A helical minibinder against an EGF-like domain-containing protein

The surface that this binder covers combines the flank of a long helix, the short strands and loops of a cysteine-rich region, and part of the N-terminal segment. It belongs to an EGF-like domain-containing protein from Diploscapter pachys, and the 63-residue binder lays two helices across it. All structures here are computed, as is every judgment of whether binding rises, falls or holds.

Target sequence: MTPYLSSFILVLLTSFCLGKELDETIEEQKEVLENRIEEAKNEVNKAIENLNATVEQKKKEVGERKDAIVATVGGTELCSASECNNRGTCLGTKKSFICGCQLGFSGRTCEDMVCDSTRDCNGRGLCIGTTSQLTCLCNLGFTGKRCETTI

Starting binder: SRERRRRYRAMLERAARRLFGEFDELQREISAAARRGVPPTPEQILRVIEIYEGQLEVLERLQ

In silico complex, binder last:
């Protein structure tokens, strides 16, 4: 038995309620689940699009930043890993640099990371995205941006 | 037929518990990968959809 059951599942497990009240609760949960299914489908589409929006987009982003670095190299101090939050390799100067982030980090200075379901969804949902832009797909009986509310 | 209704709802209860547990197992798998910097795959997100659809079916049968 899982240790973190929702109040809705506990009601299902513990009593045979009045039919009308149970039916209203069931309809509410069905609507929530239908919305979550749509949300999950959107996340699949985003994941597929990211795979298709490919090496070419990454080459373009690197090229744009490399051009900025070339423009500023003459006579300024080189950047270090601290400019990338010690989560990547810094190329360029302290005034104009790019970060090659380690696996699981992203953002201009590698400030974002792959989100974690336990940390970012209260252990009650699946976290998709990064710490700055995340979606929690909550298990039955939980809601809220981070699955913080029990239904 | 009170006994038959009780058996039917007990079957649905077991299905709901199984689906909740399957969600938790998938959550743990994805969280372990996230700690290594690996995001969830499209296949794992599709598995979430399957679990949600199973939960929806349980709720429909309770009606």
């Amino acid at each position: 038995m899982t240790p973190y059951l929702s109040s809705f599942i506990l009601v299902l497990l513990t009593s045979f309620c009045l039919g009308k009240e149970l039916d209203e609760t069931i309809e509410e949960q069905k609507e929530v689940l239908e919305n979550r299914i749509e949300e999950a489908k959107n996340e699949v589409n985003k994941a597929i699009e990211n795979l298709n929006a490919t090496v070419e987009q990454k080459k373009k982003e690197v090229g744009e930043r490399k051009d900025a670095i070339v423009a500023t190299v003459g006579g300024t101090e080189l950047c270090s890993a601290s400019e990338c939050n010690n989560r990547g390799t810094c190329l360029g100067t302290k005034k104009s640099f790019i970060c090659g982030c380690q696996l699981g980090f992203s953002g201009r200075t590698c400030e974002d990371m792959v989100c974690d379901s336990t940390r970012d969804c209260n252990g009650r949902g699946l976290c998709i995205g990064t710490t700055s832009q995340l979606t929690c797909l909550c298990n039955l009986g939980f809601t809220g941006k981070r699955c913080e509310t029990t239904i | 037929s009170r006994e038959r209704r009780r058996r039917y709802r007990a079957m649905l209860e077991r299905a709901a518990r199984r689906l909740f547990g399957e969600f938790d197992e998938l959550q743990r798998e994805i969280s372990a990968a996230a700690r290594r910097g690996v995001p969830p795959t499209p296949e794992q997100i599709l598995r979430v959809i399957e679990i949600y659809e199973g939960q929806l079916e349980v709720l429909e049968r309770l009606q």

Each variant is built on, and compared with, the best design so far, called the parent sequence.

The first variant is F23L/Y52E. Phe23, in the binder's first helix, rests on target Gly125, Leu126, Cys138 and Asn139. Tyr52, in its second, lies against target Leu33, Arg36 and Ile37 and hydrogen-bonds to the Cys138 backbone. F23L/Y52E is expected to lower affinity sharply, and the parent stands. The variant cannot be placed reliably on the target, perhaps because it loses both rings and brings a charge to a largely nonpolar patch.

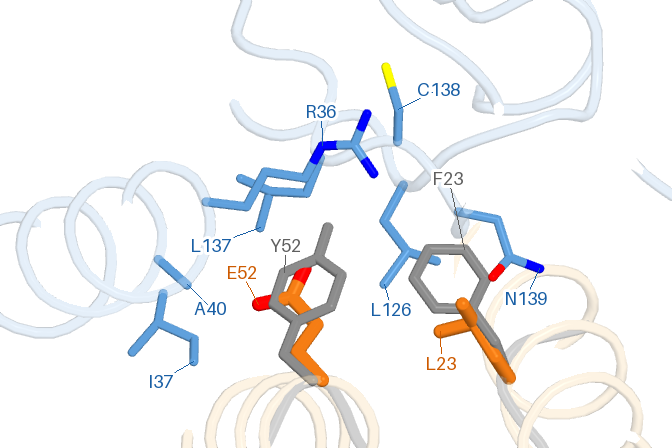
F23L/Y52E laid onto the parent's pose near target Arg36, Ile37, Leu126 and Cys138, with old side chains gray, new ones orange and target residues blue. These views use one predicted model apiece and draw its polar contacts as dashes; the text goes by what most predictions agree on, which may be fewer bonds.

In F20Y/E53R, binder Phe20 starts out against target Tyr4, Leu5, Ile9 and Asn139, while Glu53 only grazes Ile37. The modelled complex is likely tighter than the parent's, and both substitutions carry forward. Tyr20 packs on target Asn139, Arg53 sits near the like-charged Lys41, and binder Pro42 reaches target Ala47. These contacts do not explain the gain.

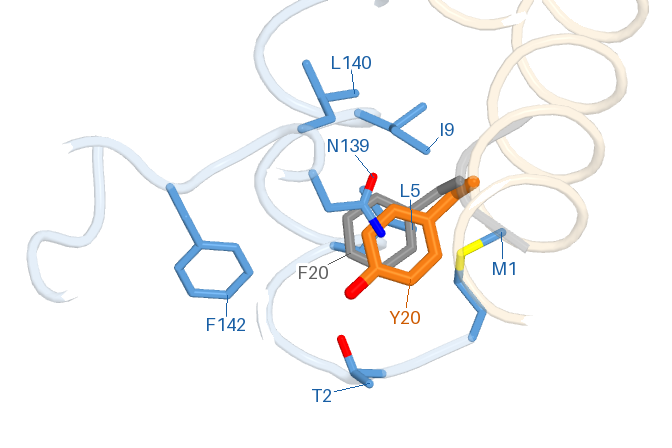
F20Y near target Leu5, Ile9, Asn139 and Phe142.

E13L/I45L alters binder Glu13, which leans on the target's Leu13, and Ile45, which covers target Ala40, Glu43, Val44 and Ile128. Predicted affinity is seemingly higher, making this the parent sequence. The binder's new Leu13 meets target Leu12 and Leu13, Leu45 keeps its predecessor's partners except Ala40, and binder Tyr20 now touches target Ile9 and Phe142. A leucine plausibly suits those target leucines better than a carboxylate, though neither substitution is tested alone.

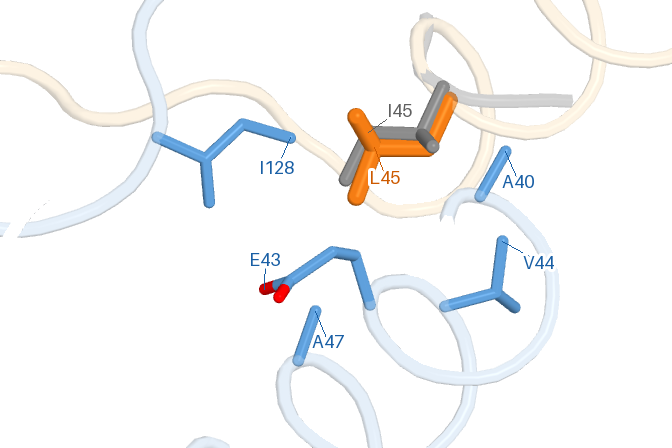
I45L near target Ala40, Glu43, Val44 and Ile128.

I30V shortens a first-helix side chain that packs on target Leu126. Against the parent, it is predicted to win on binding, and it is retained. Val30 still touches Leu126, and binder Pro40 moves onto that residue as Phe23 and Gln27 leave it. The smaller side chain may let its neighbors settle more comfortably.

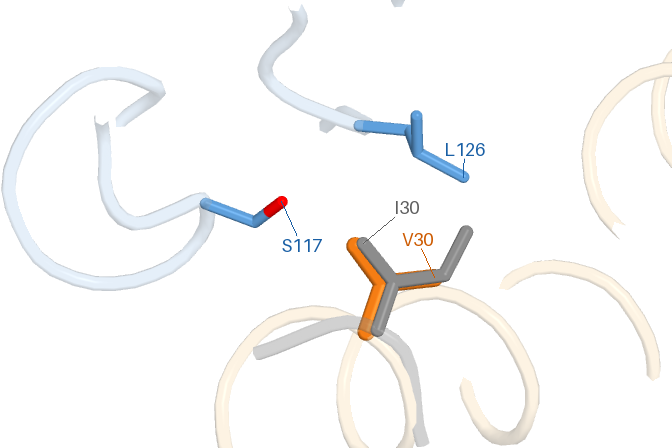
I30V near target Ser117 and Leu126.

D24G/Q27P also falls in the first helix. Binder Asp24 skims target Pro3, Gly123 and Asn139, while Gln27 contacts Ser117 and Gly123 and hydrogen-bonds to Thr118. The model points to severely impaired binding, so the pair is dropped. Neither new residue holds a lasting contact. Glycine is flexible and proline lacks a backbone amide hydrogen, so either could unsettle the helix.

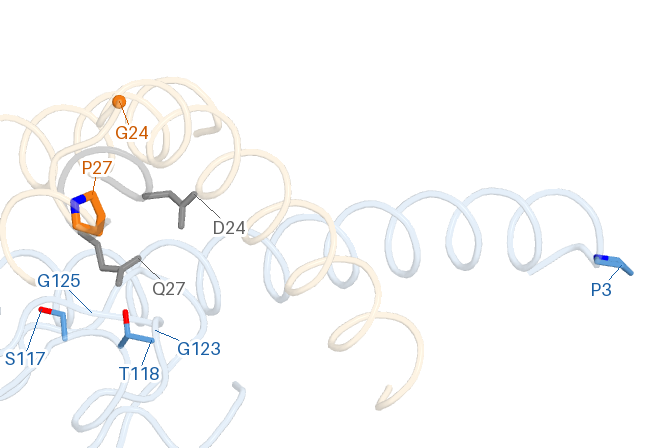
D24G/Q27P near target Pro3, Ser117, Thr118 and Gly123.

Y20Q/Y52L exchanges the binder's tyrosines at these two positions. In the current parent, Tyr20 hydrogen-bonds to the backbone of target Tyr4 and Ser6 and also packs on Leu5, Ile9, Asn139 and Phe142. Tyr52 bridges the target's long helix and Cys138. The pair is expected to reduce affinity greatly and is not kept. Gln20 reaches only target Ser6, while Leu52 keeps Arg36 and Ile37 but loses Leu33 and the Cys138 hydrogen bond. Probably neither matches tyrosine's combination of a broad face and a polar tip.

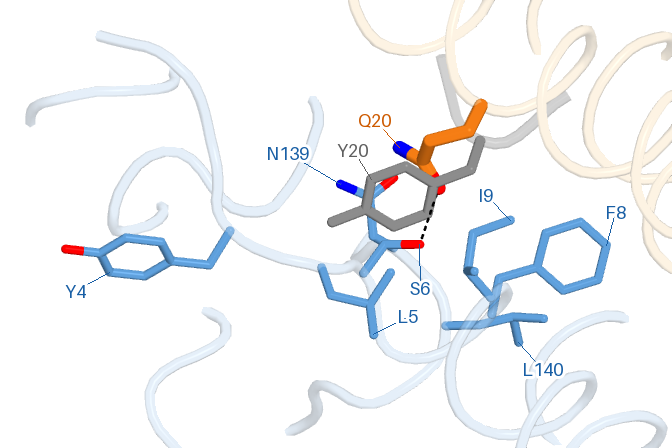
Y20Q near target Tyr4, Leu5, Ser6, Ile9 and Asn139.

R35Y/E60Q involves binder Arg35, which forms a salt bridge with target Asp116, and Glu60, which packs on target Lys30 near the like-charged Glu34. The computed complex is likely looser, and the parent stays. Tyr35 merely brushes target Leu103 and Gly104, whereas Gln60 still meets Lys30. The missing salt bridge is the more evident suspect.

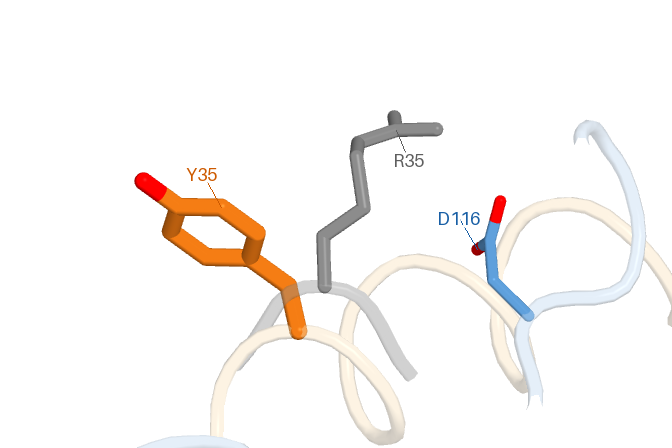
R35Y near target Asp116.

F23Y/R35E changes the same arginine along with binder Phe23, now seated on target Gly125, Cys138 and Asn139. Affinity appears far lower in the prediction, and the variant is set aside. Tyr23 hydrogen-bonds to the backbone of target Leu126, Leu137 and Asn139 but leaves Gly125. Glu35 finds no stable partner, as might be expected of an acid near target Asp116.

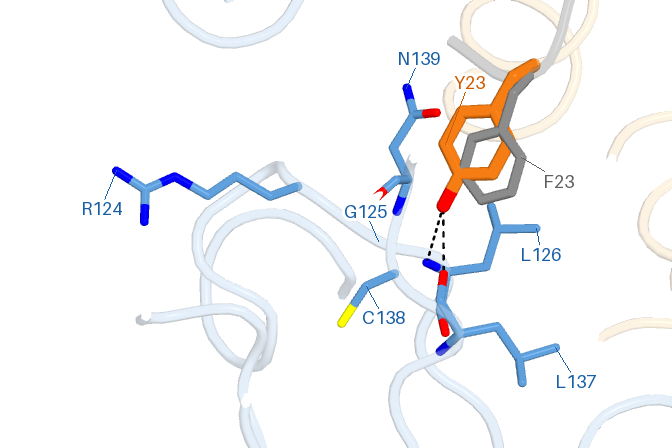
F23Y, from F23Y/R35E, near target Gly125, Leu126, Leu137, Cys138 and Asn139.

F23Y alone adds just a hydroxyl to the ring that sits on target Gly125, Cys138 and Asn139. It is predicted to lose heavily to the parent, which remains in place. The same backbone hydrogen bonds form, yet packing on Gly125 and Cys138 disappears. Accommodating the hydroxyl may push the ring from its seat, a cost that the new bonds apparently cannot repay.

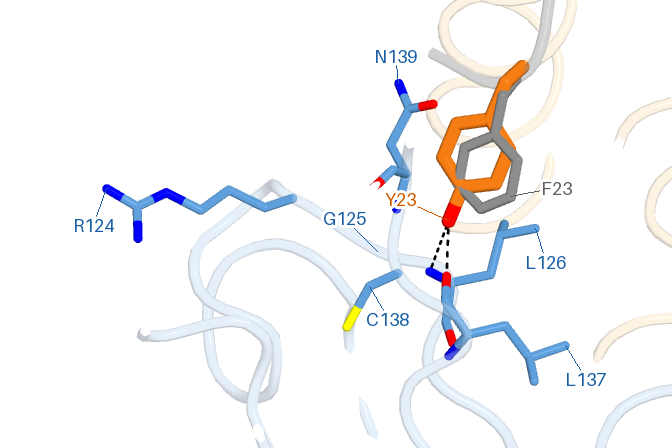
F23Y alone near target Gly125, Leu126, Leu137, Cys138 and Asn139.

D24N/Q27D returns to binder Asp24, in glancing contact with the target, and Gln27, bonded to target Thr118. Modelling indicates essentially unaltered binding, so the parent is retained. Asn24 hydrogen-bonds to target Asn139 and Asp27 to Ser117, while binder Ser31 loses its bonds to target Asp116 and Thr118. One polar network seems to replace another of similar worth.

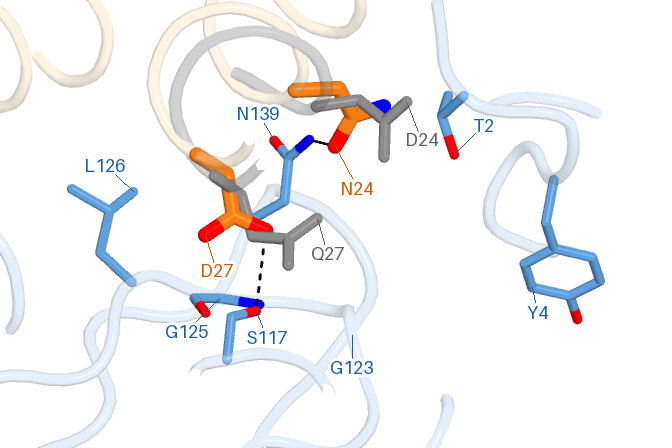
D24N/Q27D near target Ser117, Gly123, Gly125 and Asn139.

F23L, this time alone, puts a branched aliphatic group where the binder's ring meets target Gly125, Cys138 and Asn139. It is expected to weaken affinity markedly and is discarded. Leu23 scarcely reaches Asn139, and binder Tyr20 and Leu26 lose contacts too. Hydrophobicity seems insufficient without the ring's length and flatness.

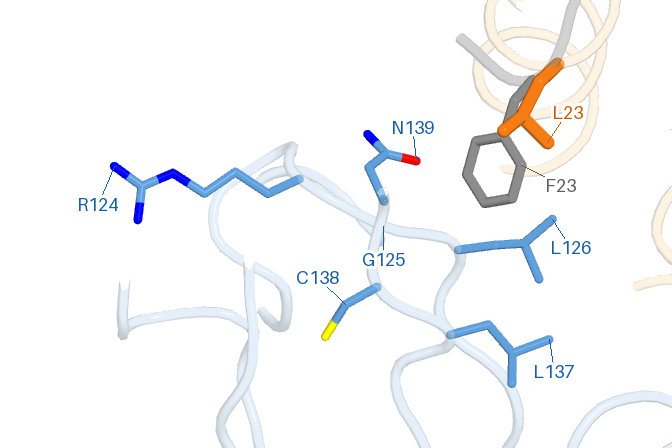
F23L near target Gly125, Leu126, Cys138 and Asn139.

F23R places a long, charged side chain at that same site. The predicted complex is much looser, so Phe23 stays. Arg23 packs on and hydrogen-bonds to target Asn139 but misses Gly125 and Cys138. As with tyrosine, polar bonding appears a poor exchange for the fit of phenylalanine.

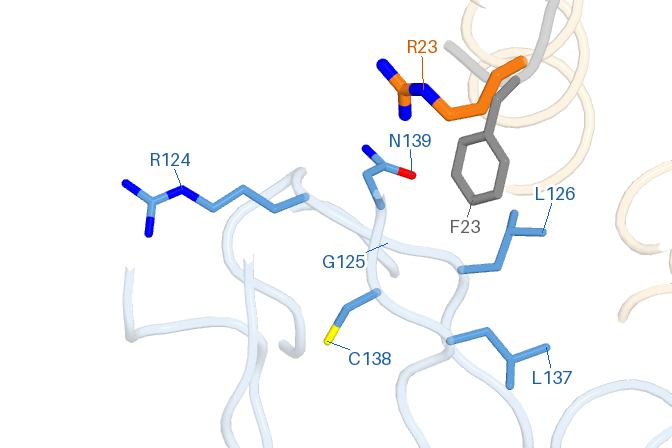
F23R near target Gly125, Cys138 and Asn139.

L26N/P39Y alters binder Leu26, which lies on target Leu126, and Pro39, which touches target Val114 from the loop between the binder's helices. Computed affinity is seemingly lower, and neither substitution is adopted. Asn26 nearly loses Leu126, while Tyr39 keeps Val114 and adds Gly129. Weaker nonpolar cover of Leu126 or a less rigid loop could be responsible.

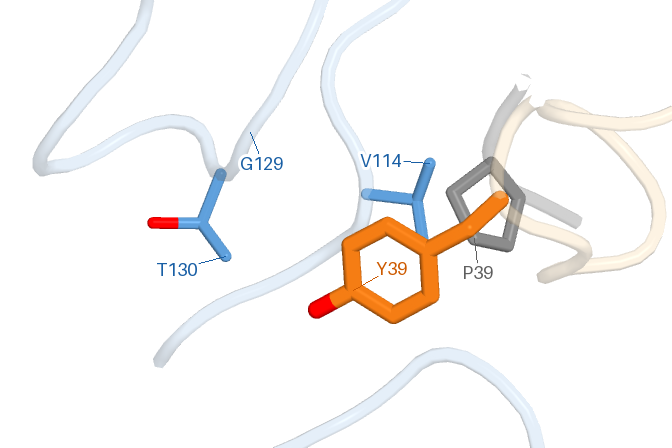
P39Y near target Val114, Gly129 and Thr130.

R28M replaces a binder arginine that only just reaches target Pro3. It likely ties with the parent on predicted binding and is not carried forward. Met28 makes no persistent contact, suggesting that this position lies outside the working interface.

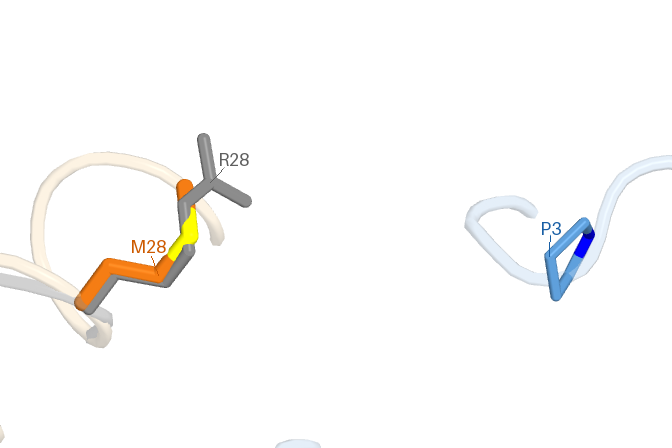
R28M near target Pro3.

A34E lengthens a binder side chain in faint contact with target Val114, Cys115 and Asp116. The model reports about the same binding, leaving the parent unchanged. Glu34 packs on these residues and hydrogen-bonds to target Ser117, but brings its charge close to Asp116. Repulsion may cancel the added contact.

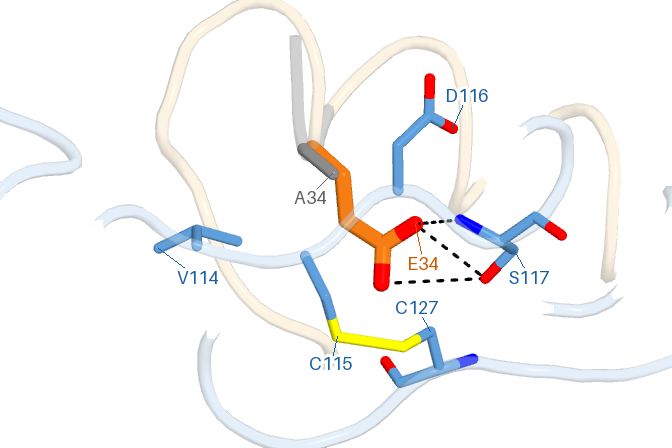
A34E near target Val114, Cys115, Asp116 and Ser117.

S31Q/Q55L changes binder Ser31, which hydrogen-bonds to target Asp116 and Thr118, and Gln55, which bonds to Asn139 and packs on Leu140. The pair is expected to cut affinity steeply and is not retained. Gln31 keeps the Thr118 bond and touches Ser117 but loses Asp116. Leu55 packs on target Leu33 and Leu140 but cannot bond to Asn139. The lost hydrogen bonds may matter, though their shares cannot be separated.

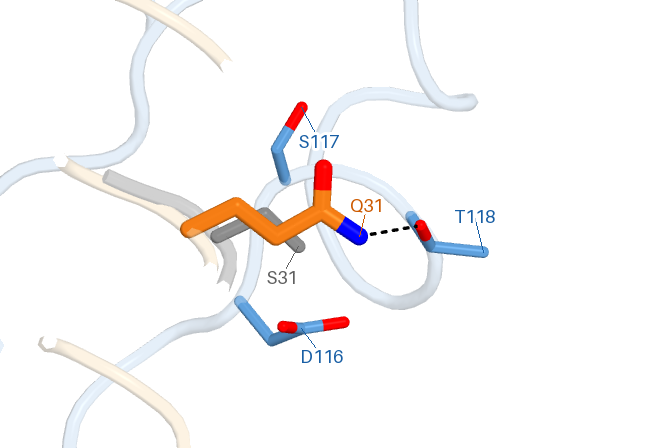
S31Q near target Asp116, Ser117 and Thr118.

The best design overall carries E13L/F20Y/I30V/I45L/E53R. It is predicted to bind far better than the starting binder, with a confidently modelled interface.

Final binder: SRERRRRYRAMLLRAARRLYGEFDELQREVSAAARRGVPPTPEQLLRVIEIYRGQLEVLERLQ

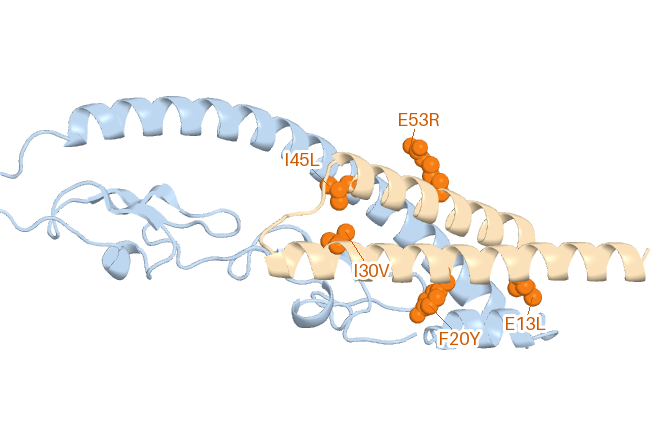
The final complex, with the target pale blue, the binder pale orange and the side chains that differ from the start as orange spheres.

The predictions favor, most clearly, phenylalanine at binder position 23, against target Gly125, Cys138 and Asn139, where tyrosine, leucine and arginine all fare much worse. They also favor tyrosines at position 20, against the target's N-terminal segment, and at 52, between its long helix and Cys138, although these are only changed alongside other residues. Around the rings, the preferred binder side chains are aliphatic: Leu26 and the compact Val30 on target Leu126, Leu13 by target Leu12, and Leu45 on target Val44 and Ile128.

On evidence from paired substitutions, the modelled interface also favors binder Arg35 and Ser31 facing target Asp116, and Gln55 bonding to target Asn139. Binder positions 28 and 34 tolerate the changes tried, and 24 and 27 accept other polar residues. The predictions discourage glycine and proline together in the first helix, loss of the aromatic rings, and trading a well-fitted nonpolar contact for extra hydrogen bonds.